Q: What surface does this minibinder cover on its target, a MarR family transcriptional regulator from Polynucleobacter?

The target sequence is: MLEYLSKIDKARSINKSYHLNDRQVLILDYICEKYLTNKACHVKEIILLKTVGSQATLHAVTKELARLDLIKVGIDSVDNRIKNVLPTSLALKRLKTLVAIFMDSP

The 66-residue starting binder is: MSEEEKREMRYQQLLKLLKLVALLNGVSEKEAEDFAKEVMKRYKDPDFRRSLSQFIVNFFKRKLSQ

Modelled complex:
């Protein structure tokens, strides 16, 4: 079996163990990317990701990720009309597990 | 959803995951984006796919050992 495909299969297994479907993985990883690059992530930006889903679908994804304790949504300290989104420590643990799969050498 | 939409979504998942792998290994955002795109471009080469994990590990070991 090709090593690359084995790592993809392992990564998909990890995401399944966190109860994530494909759309939820995309949104969670978008949030993690913003966090790692020191960029703000707002609910408004997430629900406008048209390539991932409809606005209603993306609202539901955001709520489910919060229910799974993978993100936290909070009111911005400066502008209370803004909802900030951050990954939780559980989400970062998942991410580190995924990275370890790709860094694992025989 | 359609089979094409599923394939595109999974392509984007992998592209993002590779970028995150690079970011956690301490490269710049630009370098991480370029790394992810290069891996996805080379993914069609059977020889590259067979040794990809070693390529990834070797690419980032230099950065971690500084």
């Amino acid at each position: 079996m090709l090593e690359y495909l084995s790592k993809i299969d392992k990564a998909r297994s990890i995401n399944k163990s966190y109860h994530l479907n494909d759309r939820q993985v995309l949104i969670l990883d978008y949030i993690c990317e913003k966090y790692l690059t020191n960029k703000a992530c707002h609910v408004k930006e997430i629900i406008l990701l048209k390539t991932v889903g409809s606005q209603a679908t993306l609202h539901a994804v955001t709520k489910e990720l919060a229910r799974l304790d993978l993100i936290k949504v909070g009111i911005d300290s400066v502008d209370n009309r803004i909802k900030n989104v951050l990954p939780t420590s559980l989400a970062l643990k998942r991410l580190k597990t995924l990275v370890a799969i790709f860094m694992d050498s025989p | 959803m359609s089979e094409e939409e599923k394939r595109e979504m999974r392509y984007q998942q992998l592209l993002k995951l590779l970028k995150l792998v690079a970011l956690l290994n301490g490269v710049s955002e630009k370098e991480a984006e370029d790394f992810a795109k290069e891996v996805m471009k080379r993914y069609k080469d059977p020889d590259f796919r067979r040794s990809l994990s070693q390529f990834i590990v070797n690419f980032f070991k230099r950065k971690l050992s500084q």

A: The binder's first helix lies across two target helices. One presents acidic Asp22, Asp29 and Glu33 among nonpolar side chains; the other offers hydrophobic Leu95, Leu98, Val99, Phe102 and Met103. The binder's third helix reaches the end of that patch and the target's N-terminal segment around Tyr4. All structures and binding effects here are inferred by computation, not observed in experiments.

Q: Each candidate is built from the running best and compared with it. How does the starting design fare with M1Y, K16N and S53V?

A: Predicted affinity falls. Binder Asn16 loses lysine's salt bridge to target Glu33, and Val53 trades a hydrogen bond to target Glu3 for packing. These losses may outweigh the new hydrogen bond from binder Tyr1 to target Arg23.

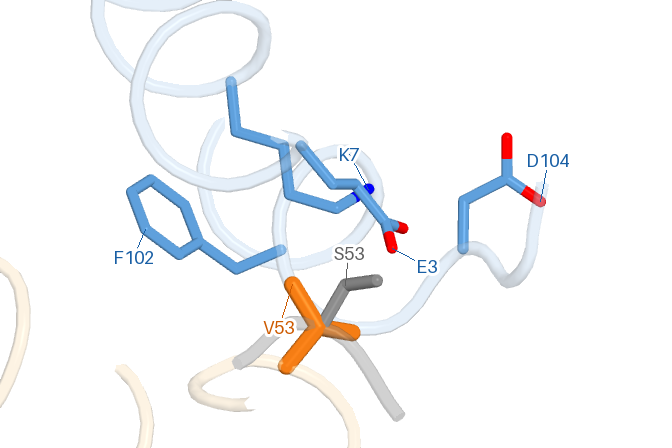
S53V beside target Glu3 and Lys7, with the old side chain gray, the new one orange and target residues blue. The close-ups each come from a single predicted structure, whose polar contacts are dashed; the text follows the consensus of the predictions, so the two can differ.

Q: What about Q12A, K16L and R49E?

A: Predicted affinity holds about level, and the substitutions are not kept. Binder Leu16 gives up the salt bridge but lies against target Asp29, Tyr30 and Glu33. Ala12 meets target Leu26, and Glu49 hydrogen-bonds to the target's N-terminal backbone, so gains may offset losses.

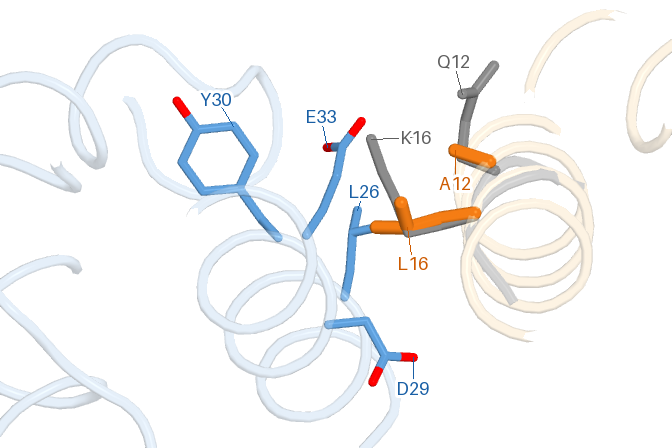
K16L and Q12A near target Leu26, Asp29, Tyr30 and Glu33.

Q: And L14A, L20V and L24I?

A: This candidate is expected to be a weaker binder. The small Ala14 loses leucine's contacts with target Tyr4 and Ile8. Binder Val20 keeps its partners, while Ile24 shifts from target Val99 toward Leu92 and Lys96. Any of the three could loosen the fit.

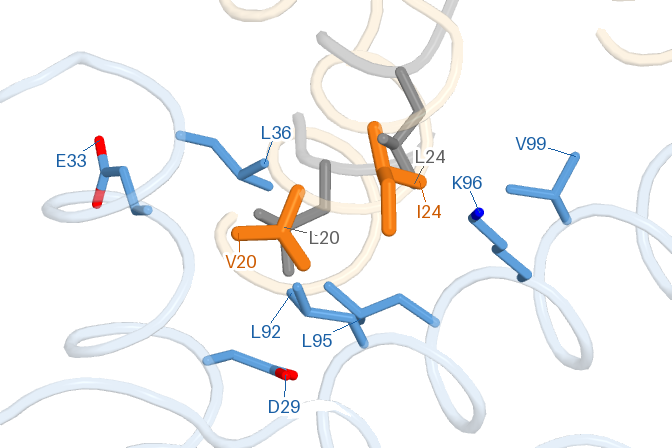
L20V and L24I among target Glu33, Leu36, Leu95 and Val99.

Q: What happens with L17K, L20K and L23N?

A: Predicted affinity falls sharply, and no reliable bound arrangement emerges. The original leucines cover target Leu98, Phe102, Leu95 and Leu36, among others. Burying charged or polar groups there would probably cost them their hydration for little return.

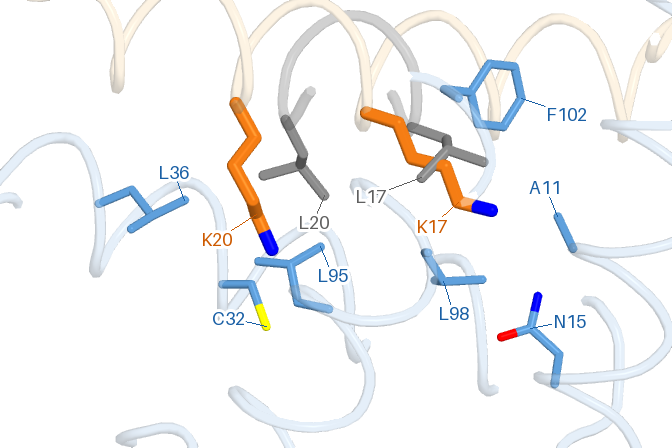
L20K and L17K, overlaid on the earlier design's pose, near target Leu36, Leu95, Leu98 and Phe102.

Q: How do Q13K, K16R and L17K fare?

A: The calculation strongly disfavors them. Binder Lys13 swaps hydrogen bonds for a salt bridge to target Asp22, while binder Arg10 loses its own. Arg16 still pairs with target Glu33. Lys17 loses target Leu98, and its charge on that hydrophobic patch is a plausible cause.

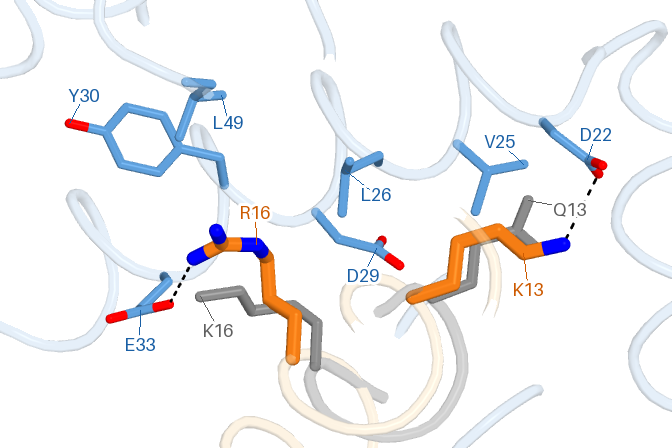
Q13K and K16R facing target Asp22, Leu26, Asp29 and Glu33.

Q: What of R10Y, L14S and L20K?

A: A much weaker binder is expected, with no dependable placement on the target. The substitutions remove the arginine paired with target Asp22, the leucine against target Tyr4 and Ile8, and the leucine between target Cys32 and Leu95. Their separate costs are unknown.

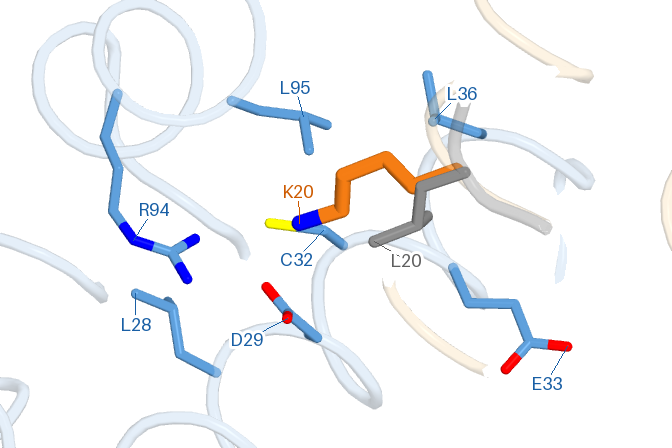
L20K, superimposed on the earlier design's pose, among target Asp29, Cys32, Glu33 and Leu95.

Q: What do Q13M, L24M and R49Q do?

A: Predicted affinity rises, making this the running best. Binder Met13 loses glutamine's hydrogen bonds to target Asp22 but still rests on Asp22, Val25 and Leu26, a partly nonpolar site that may suit it. Met24 retains target Leu36, Leu95 and Val99, and Gln49 adds a hydrogen bond between its backbone and that of target Tyr4. No single substitution can be credited.

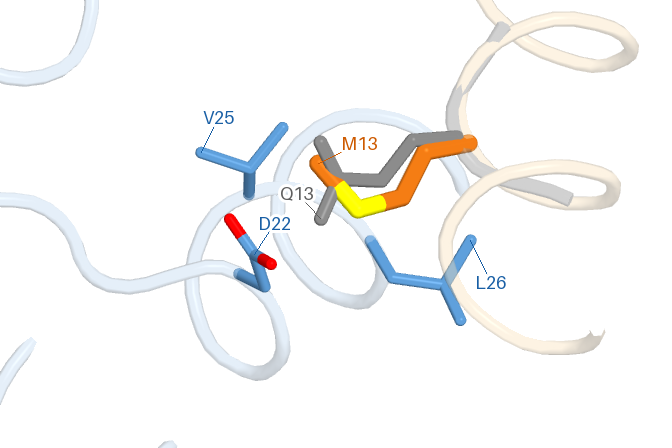
Q13M against target Asp22, Val25 and Leu26.

Q: From there, what about M13I, E29K and I56T?

A: The calculation has no clear preference, so the running best stays. Binder Ile13 keeps methionine's partners. Lys29 replaces a salt bridge to target Lys39 with a like-charge pairing, and Thr56 leaves target Phe102 and Met103 to hydrogen-bond with Tyr4. The contacts do not show why these changes balance.

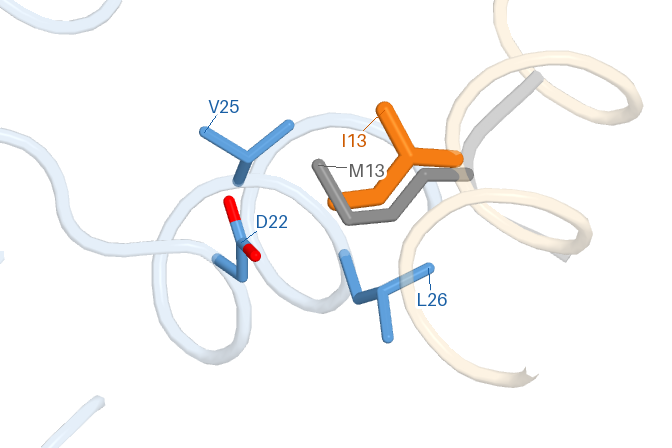
M13I beside target Asp22, Val25 and Leu26.

Q: And M13Q, N25F and V57D?

A: This combination is disfavored by the calculation. Binder Gln13 regains its hydrogen bonds to target Asp22, Phe25 still touches target Met103, and Asp57 makes no lasting contact. Elsewhere, target Tyr4 loses its packing with binder Leu14 and its backbone bond to binder Gln49. The result fits a nonpolar preference at position 13 without proving it.

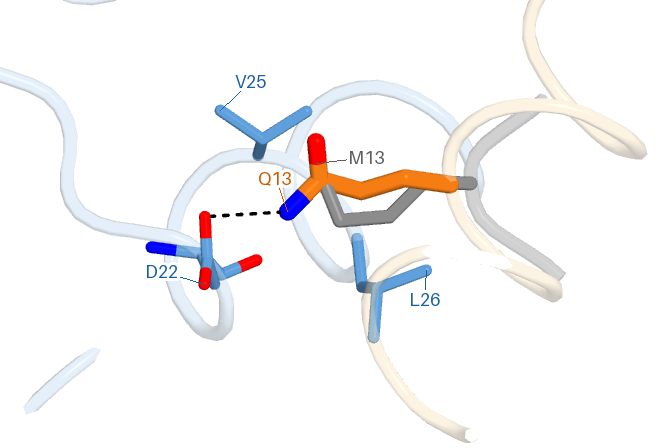
M13Q next to target Asp22, Val25 and Leu26.

Q: How about L17N, K19H and R50L?

A: Predicted affinity drops steeply, and the binder's position becomes uncertain. Binder Arg50 only grazes the target, so likelier causes are losing Leu17 from target Leu98 and Phe102, or the Lys19 salt bridge to target Glu33.

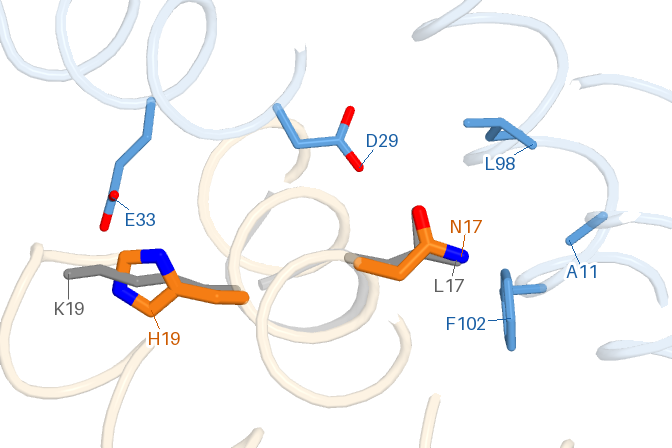
L17N and K19H with target Glu33, Leu98 and Phe102.

Q: What follows from L20S, E29Q and Q49L?

A: The candidate is expected to bind far more weakly. Binder Ser20 keeps target Leu95 but loses Asp29, Cys32 and Glu33, probably leaving a gap between the target helices. Gln29 makes a hydrogen bond to target Lys39 in place of a salt bridge, and Leu49 loses the backbone bond to target Tyr4.

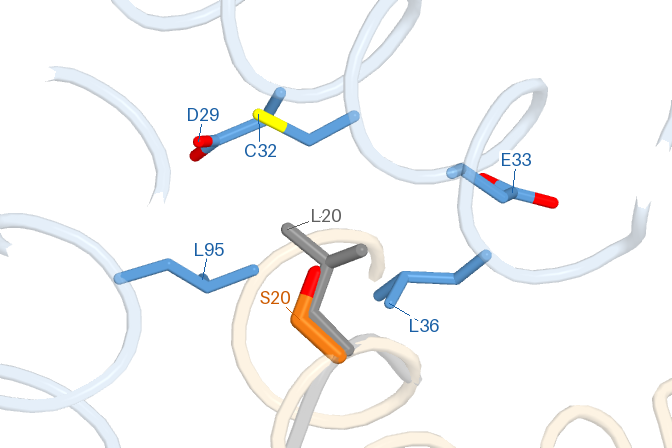
L20S among target Asp29, Cys32, Glu33 and Leu95.

Q: And from L17P, L20N and I56K?

A: They are heavily disfavored by the calculation. Binder Pro17 loses target Leu98 and, lacking a backbone NH, may distort its own helix. Asn20 hydrogen-bonds to the backbone of target Asp29 but loses Cys32. Lys56 brings a positive charge close to target Lys7.

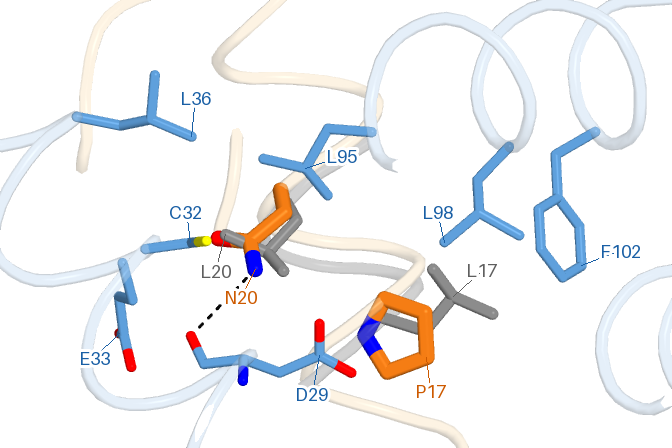
L20N and L17P near target Asp29, Cys32, Leu98 and Phe102.

Q: What is the outcome of L14K, L18H and L52F?

A: A stronger binder is expected, and it becomes the running best. Binder Phe52 keeps target Tyr4 and Lys7 and adds packing against Glu3 and Phe102. His18 retains target Phe102 while touching and hydrogen-bonding to Tyr4. Fuller engagement of these two aromatic rings may explain the gain. Lys14 may simply be tolerated, since it loses leucine's packing and sits near the like charge of target Arg12.

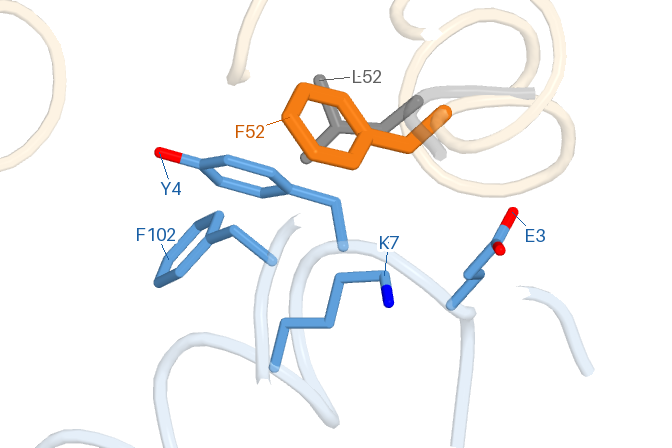
L52F beside target Glu3, Tyr4, Lys7 and Phe102.

Q: On that design, what do L20E, R50L and F52L give?

A: They give a large fall in predicted affinity, with no trustworthy model of the complex. Binder Glu20 would put an acid beside target Asp29 and Glu33, where repulsion is likely. F52L also removes the ring that reaches target Phe102.

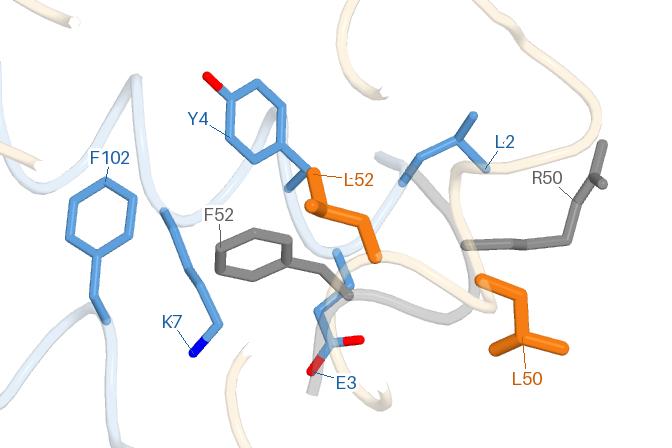
F52L and R50L, overlaid on the earlier design's pose, near target Glu3, Tyr4 and Phe102.

Q: How do K16R, E29D and S53Y compare?

A: Predicted affinity is essentially unchanged, and none is carried forward. Binder Arg16 and Asp29 preserve the salt bridges to target Glu33 and Lys39, respectively. Tyr53 gives up one hydrogen bond to target Glu3 and reaches the target's tail, Asp104 to Pro106.

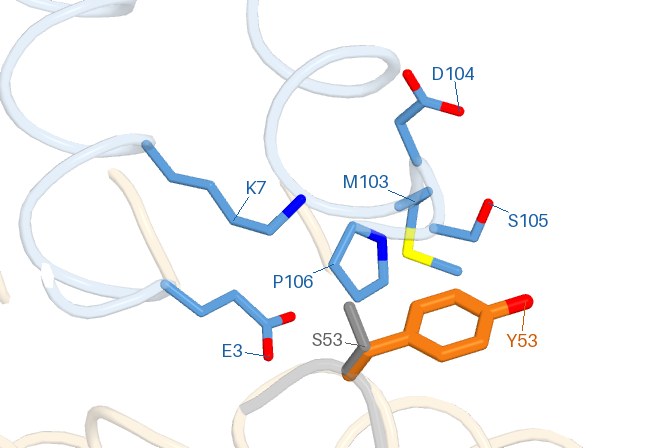
S53Y with target Glu3, Asp104, Ser105 and Pro106.

Q: What about M24L, Q49S and F52N?

A: The calculation disfavors this candidate by a wide margin. Binder Asn52 keeps only target Tyr4, and Ser49 exchanges its packing and backbone pairing along the target's N-terminus for a hydrogen bond to Glu3. Leu24 retains most of methionine's contacts, so the third helix is the likelier source of the loss.

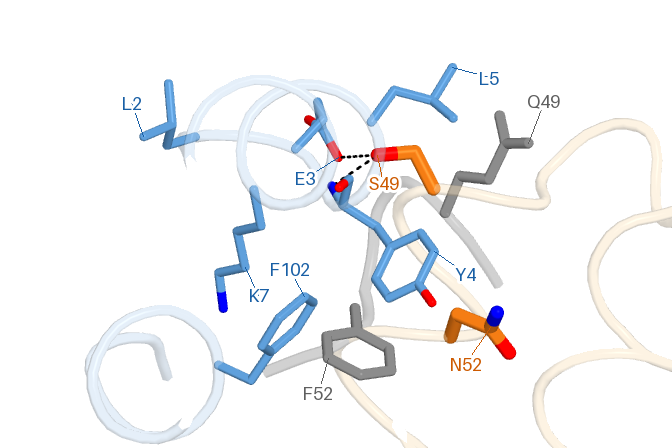
Q49S and F52N near target Leu2, Glu3, Tyr4 and Phe102.

Q: And K16R, Y43R and S53Y?

A: Expected binding is about the same, leaving the running best in place. Binder Arg43 touches target Tyr4 as tyrosine does, Arg16 maintains the pairing with target Glu33, and Tyr53 again meets the target's tail without evident benefit.

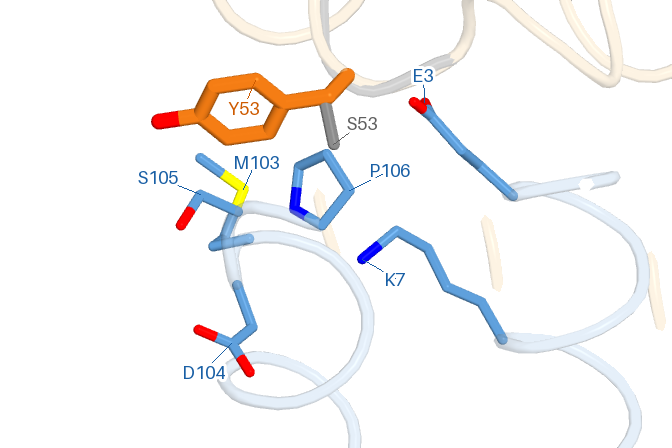
S53Y beside target Glu3, Lys7 and Asp104 to Pro106.

Q: What happens with M9Q, L23W and E29D?

A: Predicted affinity falls a long way, and the binding geometry is unresolved. E29D appears tolerated in an earlier candidate, which points to the other two. Tryptophan may be too bulky where binder Leu23 meets target Leu36 and Thr37, though replacing Met9 against target Arg23 could also matter.

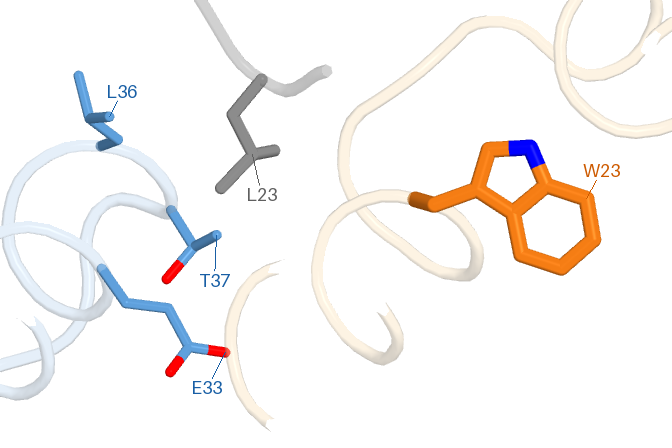
L23W, placed on the earlier design's pose, near target Glu33, Leu36 and Thr37.

Q: How do L15K, Y43R and S53Y fare?

A: Predicted affinity hardly moves, so they are not adopted. Binder position 15 has no consistent target contact with either side chain. Arg43 keeps target Tyr4, and Tyr53 again trades a hydrogen bond for contact with the target's tail.

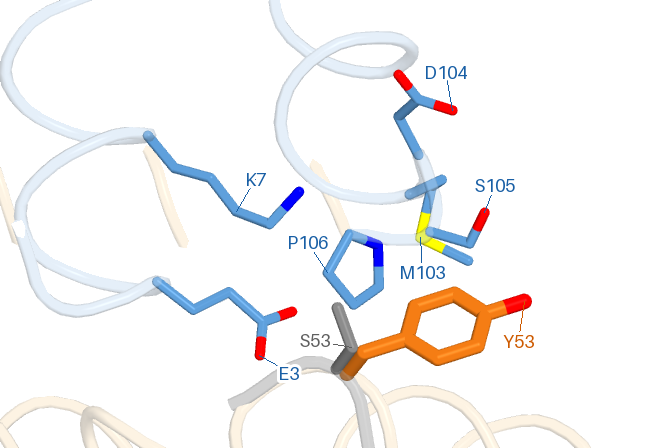
S53Y near target Glu3, Met103, Asp104 and Pro106.

Q: Which design comes out best overall?

A: It is the one combining Q13M, L24M and R49Q with L14K, L18H and L52F. It is expected to be a much stronger binder than the start, and its interface is modelled with confidence.

Its sequence is: MSEEEKREMRYQMKLKLHKLVALMNGVSEKEAEDFAKEVMKRYKDPDFQRSFSQFIVNFFKRKLSQ

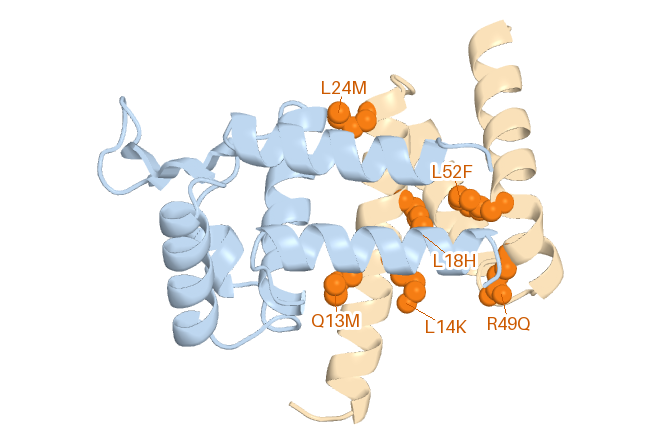
The whole final complex, with the target pale blue, the binder pale orange and side chains that differ from the start as orange spheres.

Q: What does this target want from a binder?

A: The predictions favor a hydrophobic face on the binder's first helix, although grouped substitutions make each residue's role an inference. Leucine suits position 17, against target Leu98 and Phe102, and position 20, between target Cys32 and Leu95. Around them, the binder does well with methionine or isoleucine at 13, leucine at 23 and methionine at 24.

Around target Tyr4 and Phe102, the predictions favor rings, binder His18 and Phe52, with Gln49 pairing along the target's N-terminal backbone. Binder Lys16 and Lys19 complement target Glu33, though position 16 also appears to accept arginine or leucine.

The calculation disfavors candidates with charged or polar residues at binder positions 17 or 20, proline at 17, tryptophan at 23, or small polar side chains at both 49 and 52.